# Designing an antibody Fv against an Umbelopsis UspA domain

A loop histidine, with an arginine beside it, meets both antibody chains at this site on a UspA domain-containing protein from Umbelopsis. The surrounding helices and strands present a mix of charged and nonpolar side chains.

Target sequence: MFKKTPMRMVIAVDNSSASRKAMSHGMAMADMLKDPPQVKIIYAIGLNPEQSKPIQFLDSLDRRNNMDIVEDSKGEVENIKGWLNEFSKKHGNYEFVTIQRHEPVGQIITQFLYDMPADMLVIGSSSRSSVSGMIKSLLGSTCEYCIRHSPCPVTIVKQSDTKAAD

Starting antibody: VH: EVQLQQSGVELVRAGSSVKMSCKASGYNLRFFGINWVKQRPGQGLEWIGYNNPFSGTITYNEKFKGKTTLTVDKSSNTAYMQLRSLTSEDSAVYFCARNGFENTGDAFAYWGQGTTLTVSS VL: DIQMTQIPSSLSASLGDRVSISCRASQDISYLVNWYQQKPDGTIKLLIYFTSQLLSGVPSRFSGSGSGTDYSLTISNLEQEDIATYFCQQYLTRPWTFGGGTKLEIK

Modelled complex:
Amino acid sequence: MFKKTPMRMVIAVDNSSASRKAMSHGMAMADMLKDPPQVKIIYAIGLNPEQSKPIQFLDSLDRRNNMDIVEDSKGEVENIKGWLNEFSKKHGNYEFVTIQRHEPVGQIITQFLYDMPADMLVIGSSSRSSVSGMIKSLLGSTCEYCIRHSPCPVTIVKQSDTKAAD
Amino acid sequence: EVQLQQSGVELVRAGSSVKMSCKASGYNLRFFGINWVKQRPGQGLEWIGYNNPFSGTITYNEKFKGKTTLTVDKSSNTAYMQLRSLTSEDSAVYFCARNGFENTGDAFAYWGQGTTLTVSS
Amino acid sequence: DIQMTQIPSSLSASLGDRVSISCRASQDISYLVNWYQQKPDGTIKLLIYFTSQLLSGVPSRFSGSGSGTDYSLTISNLEQEDIATYFCQQYLTRPWTFGGGTKLEIK
């Protein structure tokens, strides 16, 4: 039996401008398809299993303790839902899911893709052309993990850093 | 349907070792790890550790480091826990459990039926 | 390690009653509390996660609430099948720790 289901797209986000751009871009791509895709927006919340250790988010180390992450995530969920409402189109199926685990974000995203197979992962990454001026990595650790371990094609939506204060 | 089927009752002598199993069905064990939990009579539940074949990490509660070894056989979809140097304090029911995923996160959404271990003098 | 103090240790109530089980953490655990039911045959099921979210298939007479250090499980309109031991669990940080349990008996 050949495929009879709509295309499935997963967009992984956090409360960052890179993720906002990734969501906008992914939903715009979904709107270009003749057959409406299933689009699932996932907000992976990586808690630290040992509170004293930093956790990786999409493009940064997180030094907040788990209590702060949980409290902040409530407002972040509402903000991300606001982006979804702003960018949504009438022809796609959009679903928003939060996944809170005591695991690195890249593992959470990848485990999700194995649990619910998708045709494409869309993920944002800020430009990193000058990480300490030594390494020209344009990818965050989460993006690098997903490229290595994703069971499906990965689309990376880059955002040039705007003015970084300080 | 996710199910965890544990090995049956174990009666062993003090000083020896035992290896109990937790066979997963309804999902592939390599993608979701297994937690182990101890329950002694009249006492609550104690988390022993977590073996995550997806990441390759094994995390132990410090209380059980040195006492336990957690392993997985991916080809048989089975997780194992070995307890060594058994004493009467090890007599308990041992559970395996898997976390949920989407909304349930790290909550233990799936439990085995438990393996009763009795350690005789 | 975060200690979870669960009270009462045992509870006897009549069918149709409303009962509450209390769980206090040794520190703020920011809603990261699960509740489990252990039936007399020893089987364990998840009832509630993240303080108040019912697992699919759990009867609506079960509810959870709390914040900070203080959390509770409430069972309204007790039924015979609710005979069990109930455990809270924190999952703010490892090692995961459980309350001592509340054995519920009817009659």

Every structure here is predicted, and every effect comes from comparing computed interfaces, with nothing measured. Antibody residues are marked HC (heavy chain) or LC (light chain), and unmarked residues belong to the target. Numbering runs sequentially along each chain. Each step modifies the parent, the best design so far.

## Step 1: LC Tyr91→Phe

In CDR-L3, LC Tyr91 hydrogen-bonds through its backbone to His102. Does removing its ring hydroxyl matter?

Result: The variant scores about level with the parent, which is retained. The phenylalanine only grazes His102, and some heavy-chain contacts shift. The hydroxyl seems to add little overall.

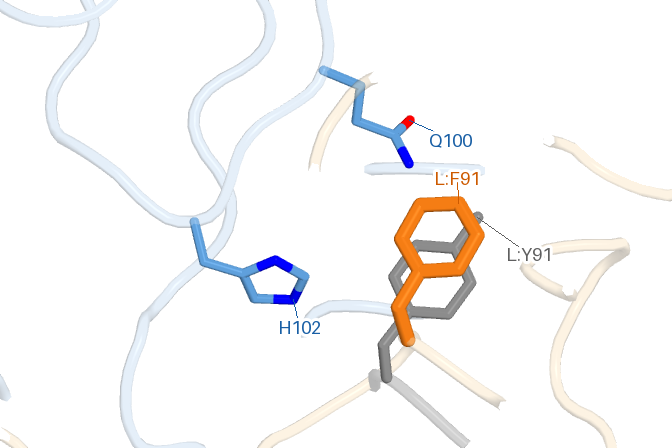
LC Tyr91→Phe is shown with the old side chain gray, the new one orange, and target Gln100 and His102 blue. In every panel, a dashed line is a polar contact in that particular model; the text follows the consensus of the predictions, so the two can differ.

## Step 2: HC Phe32→Ile

HC Phe32 in CDR-H1 rests against Asp115 on a target helix. How does a smaller, branched side chain fare there?

Result: The modelled interaction gets stronger, and this design becomes the parent. Isoleucine still touches Asp115, while HC Asn99 gains packing and a hydrogen bond with Arg101. The benefit may be indirect, with less bulk letting CDR-H3 settle against the target.

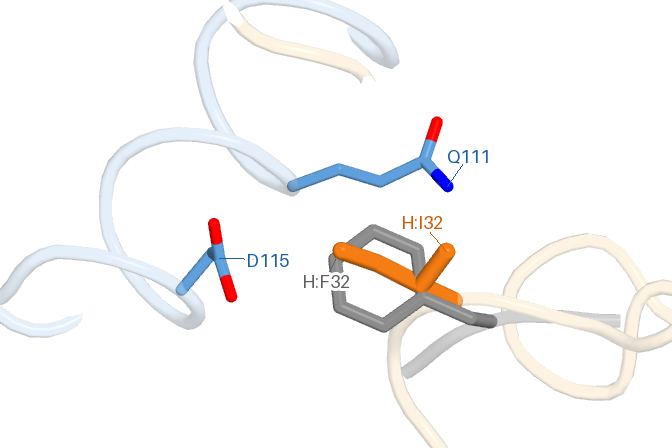
HC Phe32→Ile appears beside target Gln111 and Asp115.

## Step 3: LC Leu32→Asp

LC Leu32 in CDR-L1 nestles against Leu47 and Val70. What happens with an acid of similar shape?

Result: The design scores far below the parent, and no reliable bound arrangement emerges. A likely cause is the cost of stripping water from a charge between two nonpolar side chains.

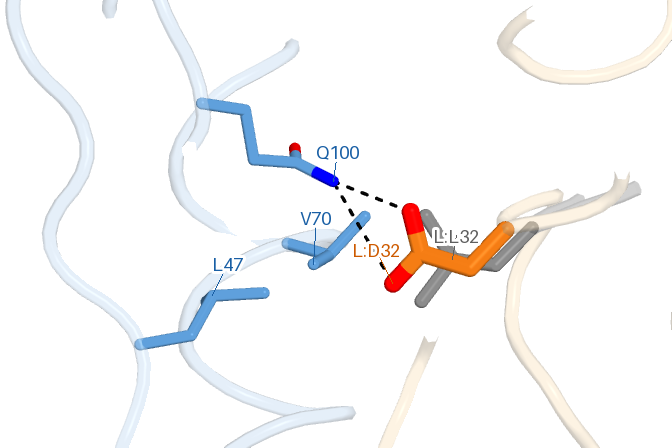
LC Leu32→Asp is drawn with target Leu47, Val70 and Gln100.

## Step 4: HC Asp106→Gln and LC Trp96→Arg

HC Asp106 in CDR-H3 forms a salt bridge with Arg101, hydrogen-bonds to the backbone and side chain of His102, and pairs backbones with Gln100. LC Trp96 in CDR-L3 lies against His102. What if the acid becomes an amide and the ring a positive charge?

Result: The modelled interaction gets much weaker, leaving the antibody's placement uncertain. Removing a negative charge and adding a positive one near Arg101 is plausibly unfavorable, though the two effects cannot be separated.

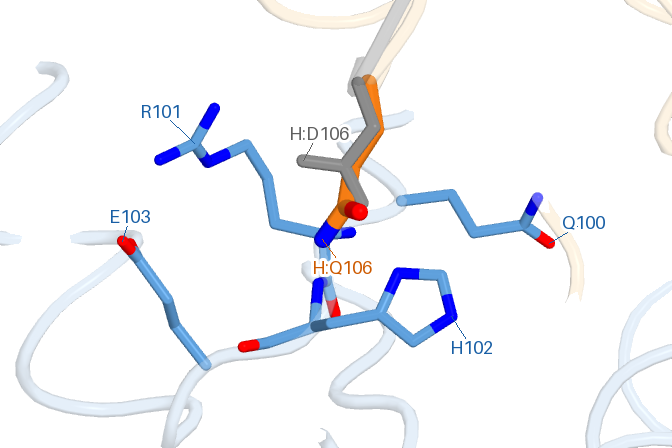
HC Asp106→Gln is overlaid on the parent's pose near target Gln100, Arg101 and His102.

## Step 5: HC Phe31→Trp and LC Ser30→Met

HC Phe31 in CDR-H1 touches Tyr114 and hydrogen-bonds through its backbone to Gln111. LC Ser30 in CDR-L1 contacts Met67. What does enlarging both do?

Result: The pair scores below the parent. Tryptophan keeps the old contacts and methionine adds Val70 and Glu71, but CDR-H3 loses backbone hydrogen bonds to Thr98 and Gln100. The added bulk may nudge that loop off the target's strand.

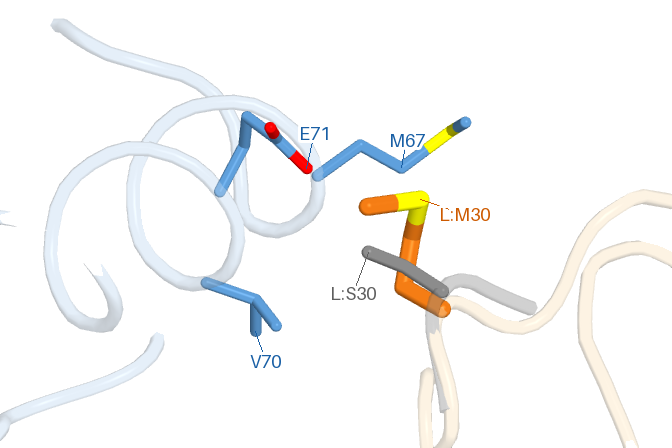
LC Ser30→Met is shown with target Met67, Val70 and Glu71.

## Step 6: HC Asn52→Arg and LC Trp96→Leu

HC Asn52 in CDR-H2 hydrogen-bonds to Glu103, and LC Trp96 leans on His102. How do arginine near the acid and leucine near the histidine compare?

Result: This variant falls far below the parent, with no dependable model of the complex. Arginine may be too long for its space, or His102 may need the broad tryptophan ring, which step 4 also removes.

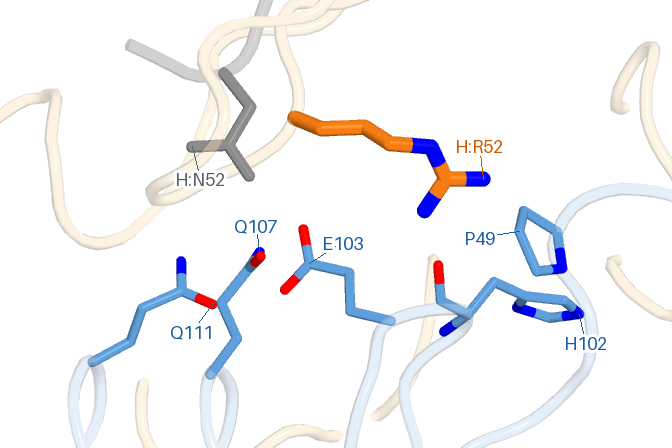
HC Asn52→Arg is placed on the parent's pose among target His102, Glu103, Gln107 and Gln111.

## Step 7: HC Asp106→Leu

HC Asp106 engages Arg101 and His102 with its carboxylate. What follows when leucine, similarly branched but nonpolar, is the only substitution?

Result: The modelled interaction becomes far weaker, and the complex cannot be predicted with confidence. Leucine offers neither a salt bridge nor side-chain hydrogen bonds, which suggests that shape alone is insufficient here.

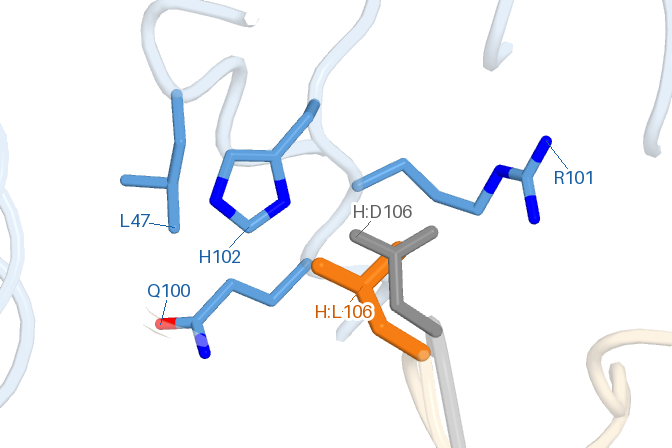
HC Asp106→Leu is overlaid on the parent's pose beside target Leu47, Gln100, Arg101 and His102.

## Step 8: HC Gly105→Arg

HC Gly105 in CDR-H3 only brushes Gln100 and Arg101. What does a long, basic side chain do here?

Result: It scores far below the parent and yields no trustworthy pose. Crowding, repulsion from Arg101 or the loss of glycine's backbone freedom could each be responsible.

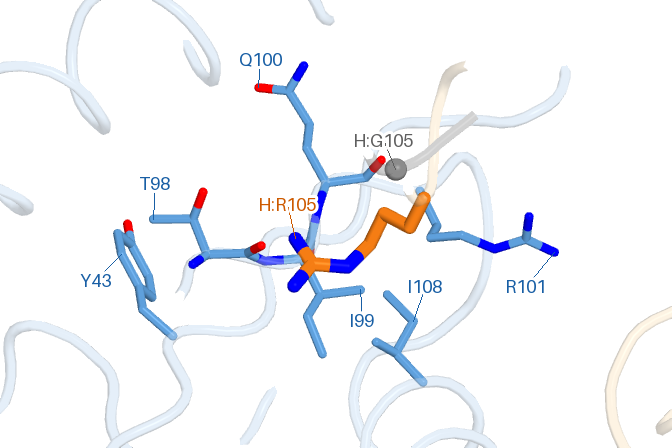
HC Gly105→Arg is set on the parent's pose near target Ile99, Gln100, Arg101 and Ile108.

## Step 9: HC Glu102→Lys and HC Asp106→Gln

HC Glu102 in CDR-H3 forms a salt bridge with Lys40 and touches Val97, but sits near the like-charged Glu95. HC Asp106 holds Arg101 and His102. What comes of reversing the first charge and neutralizing the second?

Result: A much weaker modelled interaction follows, without a convincing placement. Both salt bridges are presumably lost, although the lysine's own share is unknown.

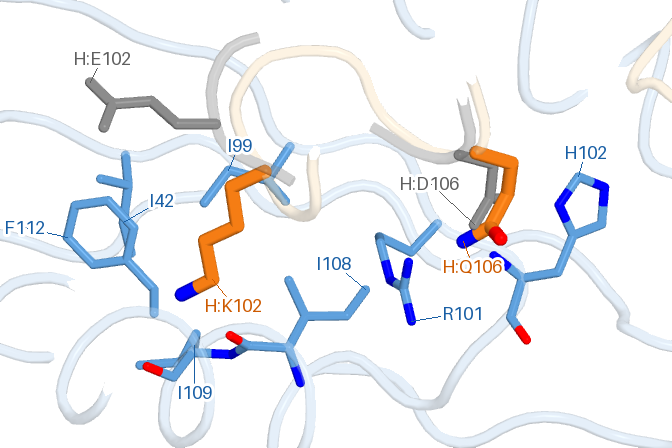
HC Glu102→Lys and HC Asp106→Gln are mapped onto the parent's pose with target Ile99, Arg101, His102 and Phe112.

## Step 10: LC Leu32→Trp

LC Leu32 covers Leu47 and Val70. How does this nonpolar patch respond to a large aromatic?

Result: The variant scores far below the parent. Tryptophan keeps both contacts and reaches Gln100, but HC Asn99 loses Arg101 and HC Phe101 loses Ile99. Together with step 3, this suggests that the position needs both nonpolar character and moderate size.

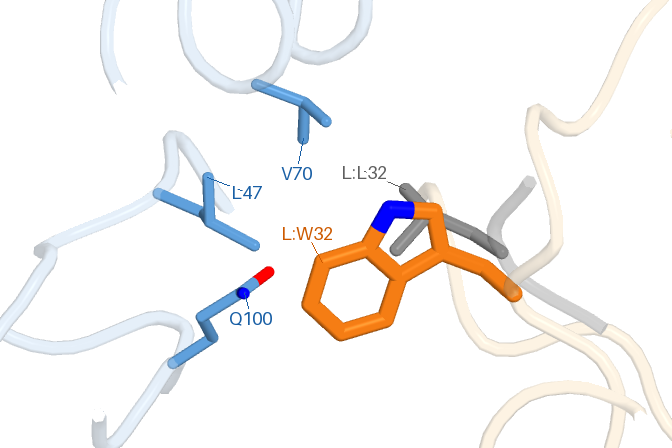
LC Leu32→Trp appears with target Leu47, Val70 and Gln100.

## Step 11: HC Asp106→Tyr and LC Arg94→Gln

HC Asp106 bonds with Gln100, Arg101 and His102, whereas LC Arg94 in CDR-L3 only skims Pro49 and His102 in the parent. What do tyrosine and glutamine bring?

Result: The modelled interaction weakens sharply, and the pose is unresolved. Losing the aspartate is the likelier cause, given step 7, though the light-chain substitution is not tested alone.

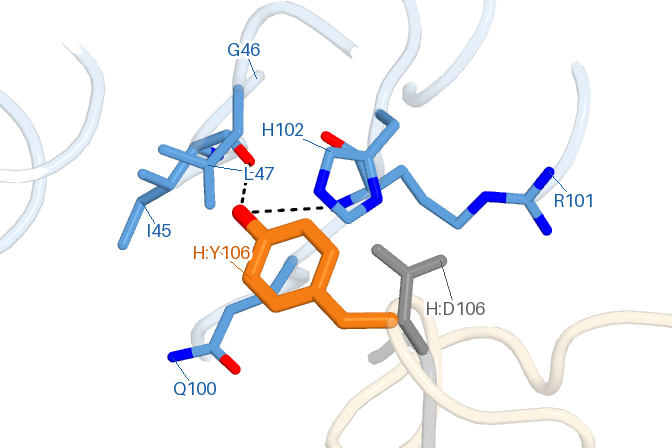
HC Asp106→Tyr is drawn with target Leu47, Gln100, Arg101 and His102.

## Step 12: HC Asn99→His

HC Asn99 in CDR-H3 lies against Arg101 and hydrogen-bonds to it. What changes when its amide becomes an imidazole ring?

Result: The design scores above the parent and replaces it. Histidine keeps both interactions, perhaps offering the arginine a broader flat surface. Elsewhere, HC Phe54 reaches Tyr145, HC Glu102 adds packing with Lys40, and HC Phe101 trades Ile108 for Asp115.

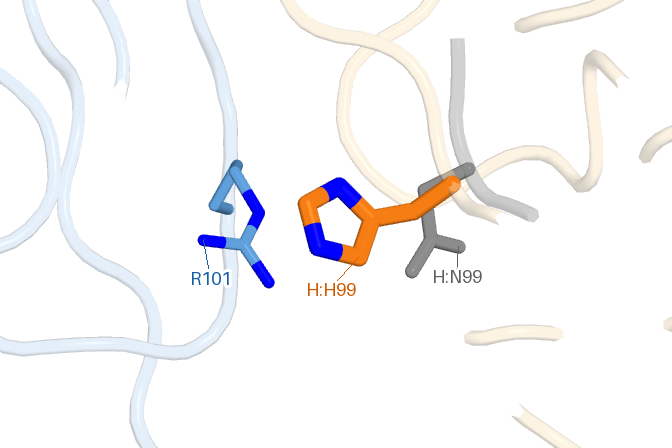
HC Asn99→His is shown next to target Arg101.

## Step 13: HC Ser55→Gly and LC Leu92→Tyr

HC Ser55 in CDR-H2 scarcely reaches Gln107. LC Leu92 in CDR-L3 hydrogen-bonds through its backbone to Asn66 and His102. What is the effect of trimming one and making the other aromatic?

Result: The modelled interaction gets stronger, and both substitutions carry forward. Tyrosine preserves the backbone bonds, rests on Asn66 and adds a hydrogen bond to the Met67 backbone, while glycine makes no lasting contact. The tyrosine's extra reach is a plausible explanation, but glycine could also help by relaxing its loop.

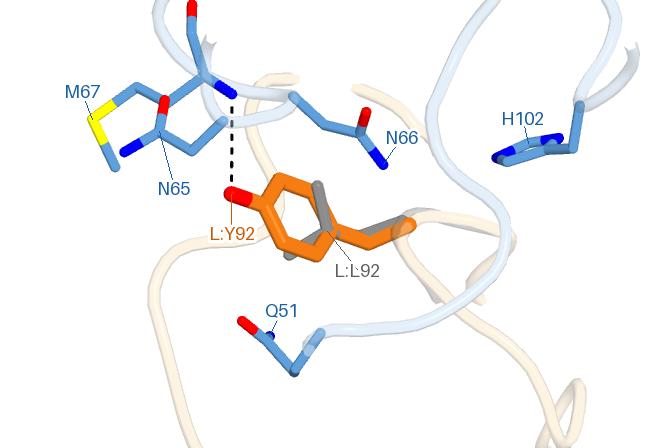
LC Leu92→Tyr appears among target Gln51, Asn65, Asn66, Met67 and His102.

## Step 14: LC Leu32→Phe and LC Phe50→Val

LC Leu32 touches Leu47 and shares Val70 with LC Phe50 of CDR-L2. What happens when the first grows and the second shrinks?

Result: The combination scores below the parent. The new phenylalanine adds His102 to the leucine's contacts, but valine falls short of Val70, and HC Asp106 loses its backbone bond to Gln100. Extra bulk may disturb CDR-H3, as in step 10, and the lost packing may also count.

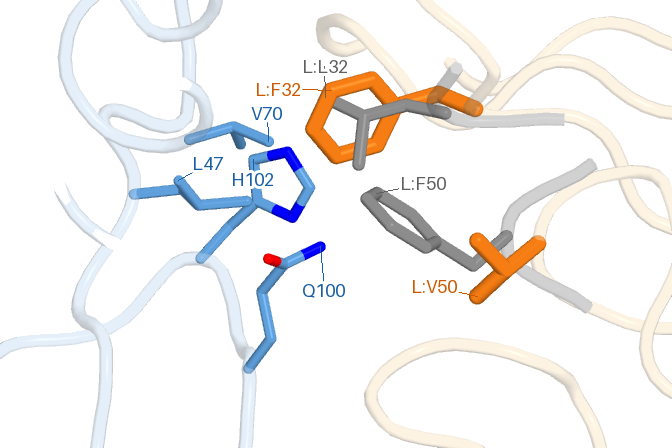
LC Leu32→Phe and LC Phe50→Val are drawn with target Leu47, Val70, Gln100 and His102.

## Step 15: HC Phe31→Leu and HC Asn52→Ser

HC Phe31 sits against Tyr114, and both its backbone and HC Asn52 now hydrogen-bond to Gln111. How do two smaller residues fare?

Result: The modelled interaction is much weaker. Leucine retains the old contacts, but serine makes no consistent one. HC Ile32 also loses Asp115, HC Tyr50 its bond to Arg101, and HC Phe54 its contact with Tyr145. Either substitution could be loosening this side of the interface.

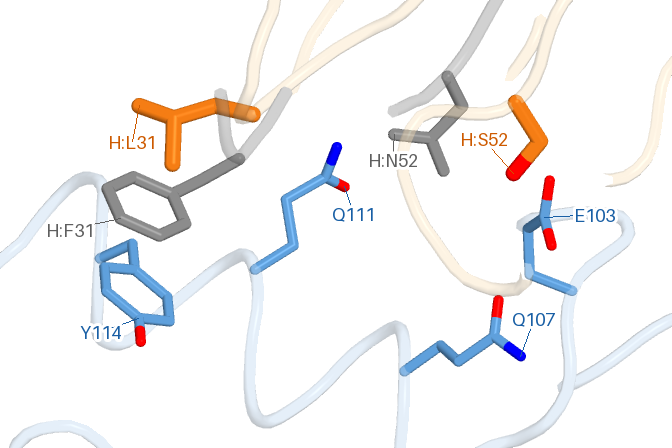
HC Phe31→Leu and HC Asn52→Ser are shown with target Glu103, Gln107, Gln111 and Tyr114.

## What does this target want from a binder?

The best design comes from step 13 and scores far above the start, with a confidently predicted interface. It carries HC Phe32→Ile, HC Ser55→Gly, HC Asn99→His and LC Leu92→Tyr.

Final antibody: VH: EVQLQQSGVELVRAGSSVKMSCKASGYNLRFIGINWVKQRPGQGLEWIGYNNPFGGTITYNEKFKGKTTLTVDKSSNTAYMQLRSLTSEDSAVYFCARHGFENTGDAFAYWGQGTTLTVSS VL: DIQMTQIPSSLSASLGDRVSISCRASQDISYLVNWYQQKPDGTIKLLIYFTSQLLSGVPSRFSGSGSGTDYSLTISNLEQEDIATYFCQQYYTRPWTFGGGTKLEIK

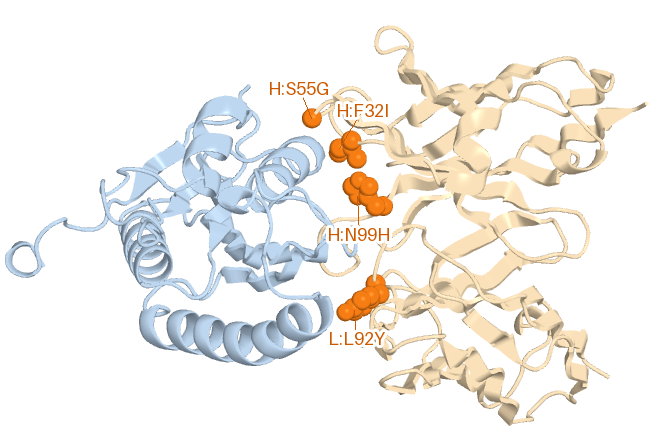
The final complex has the target in pale blue and the antibody in pale orange, with substituted side chains as orange spheres.

The predictions favor an interface built around Arg101 and His102. HC Asp106 supplies a short acid that engages both, HC His99 sets a polar ring against the arginine, and LC Tyr91 and LC Trp96 lie against the histidine. Nearby, HC Glu102 pairs with Lys40, HC Phe101 covers Ile99 and Phe112, and the CDR-H3 backbone bonds to the target's strand.

On the flanks, they favor a medium nonpolar residue, LC Leu32, over Leu47 and Val70, and the compact HC Ile32 beside Asp115. Paired substitutions give more tentative support to aromatics at LC Tyr92, LC Phe50 and HC Phe31, and to the amide of HC Asn52.

The predictions argue against replacing HC Asp106, putting arginine at HC Gly105, or swapping LC Leu32 for an acid or a bulky ring. Larger side chains are best avoided where their new contacts come at the expense of CDR-H3's modelled hold on the target.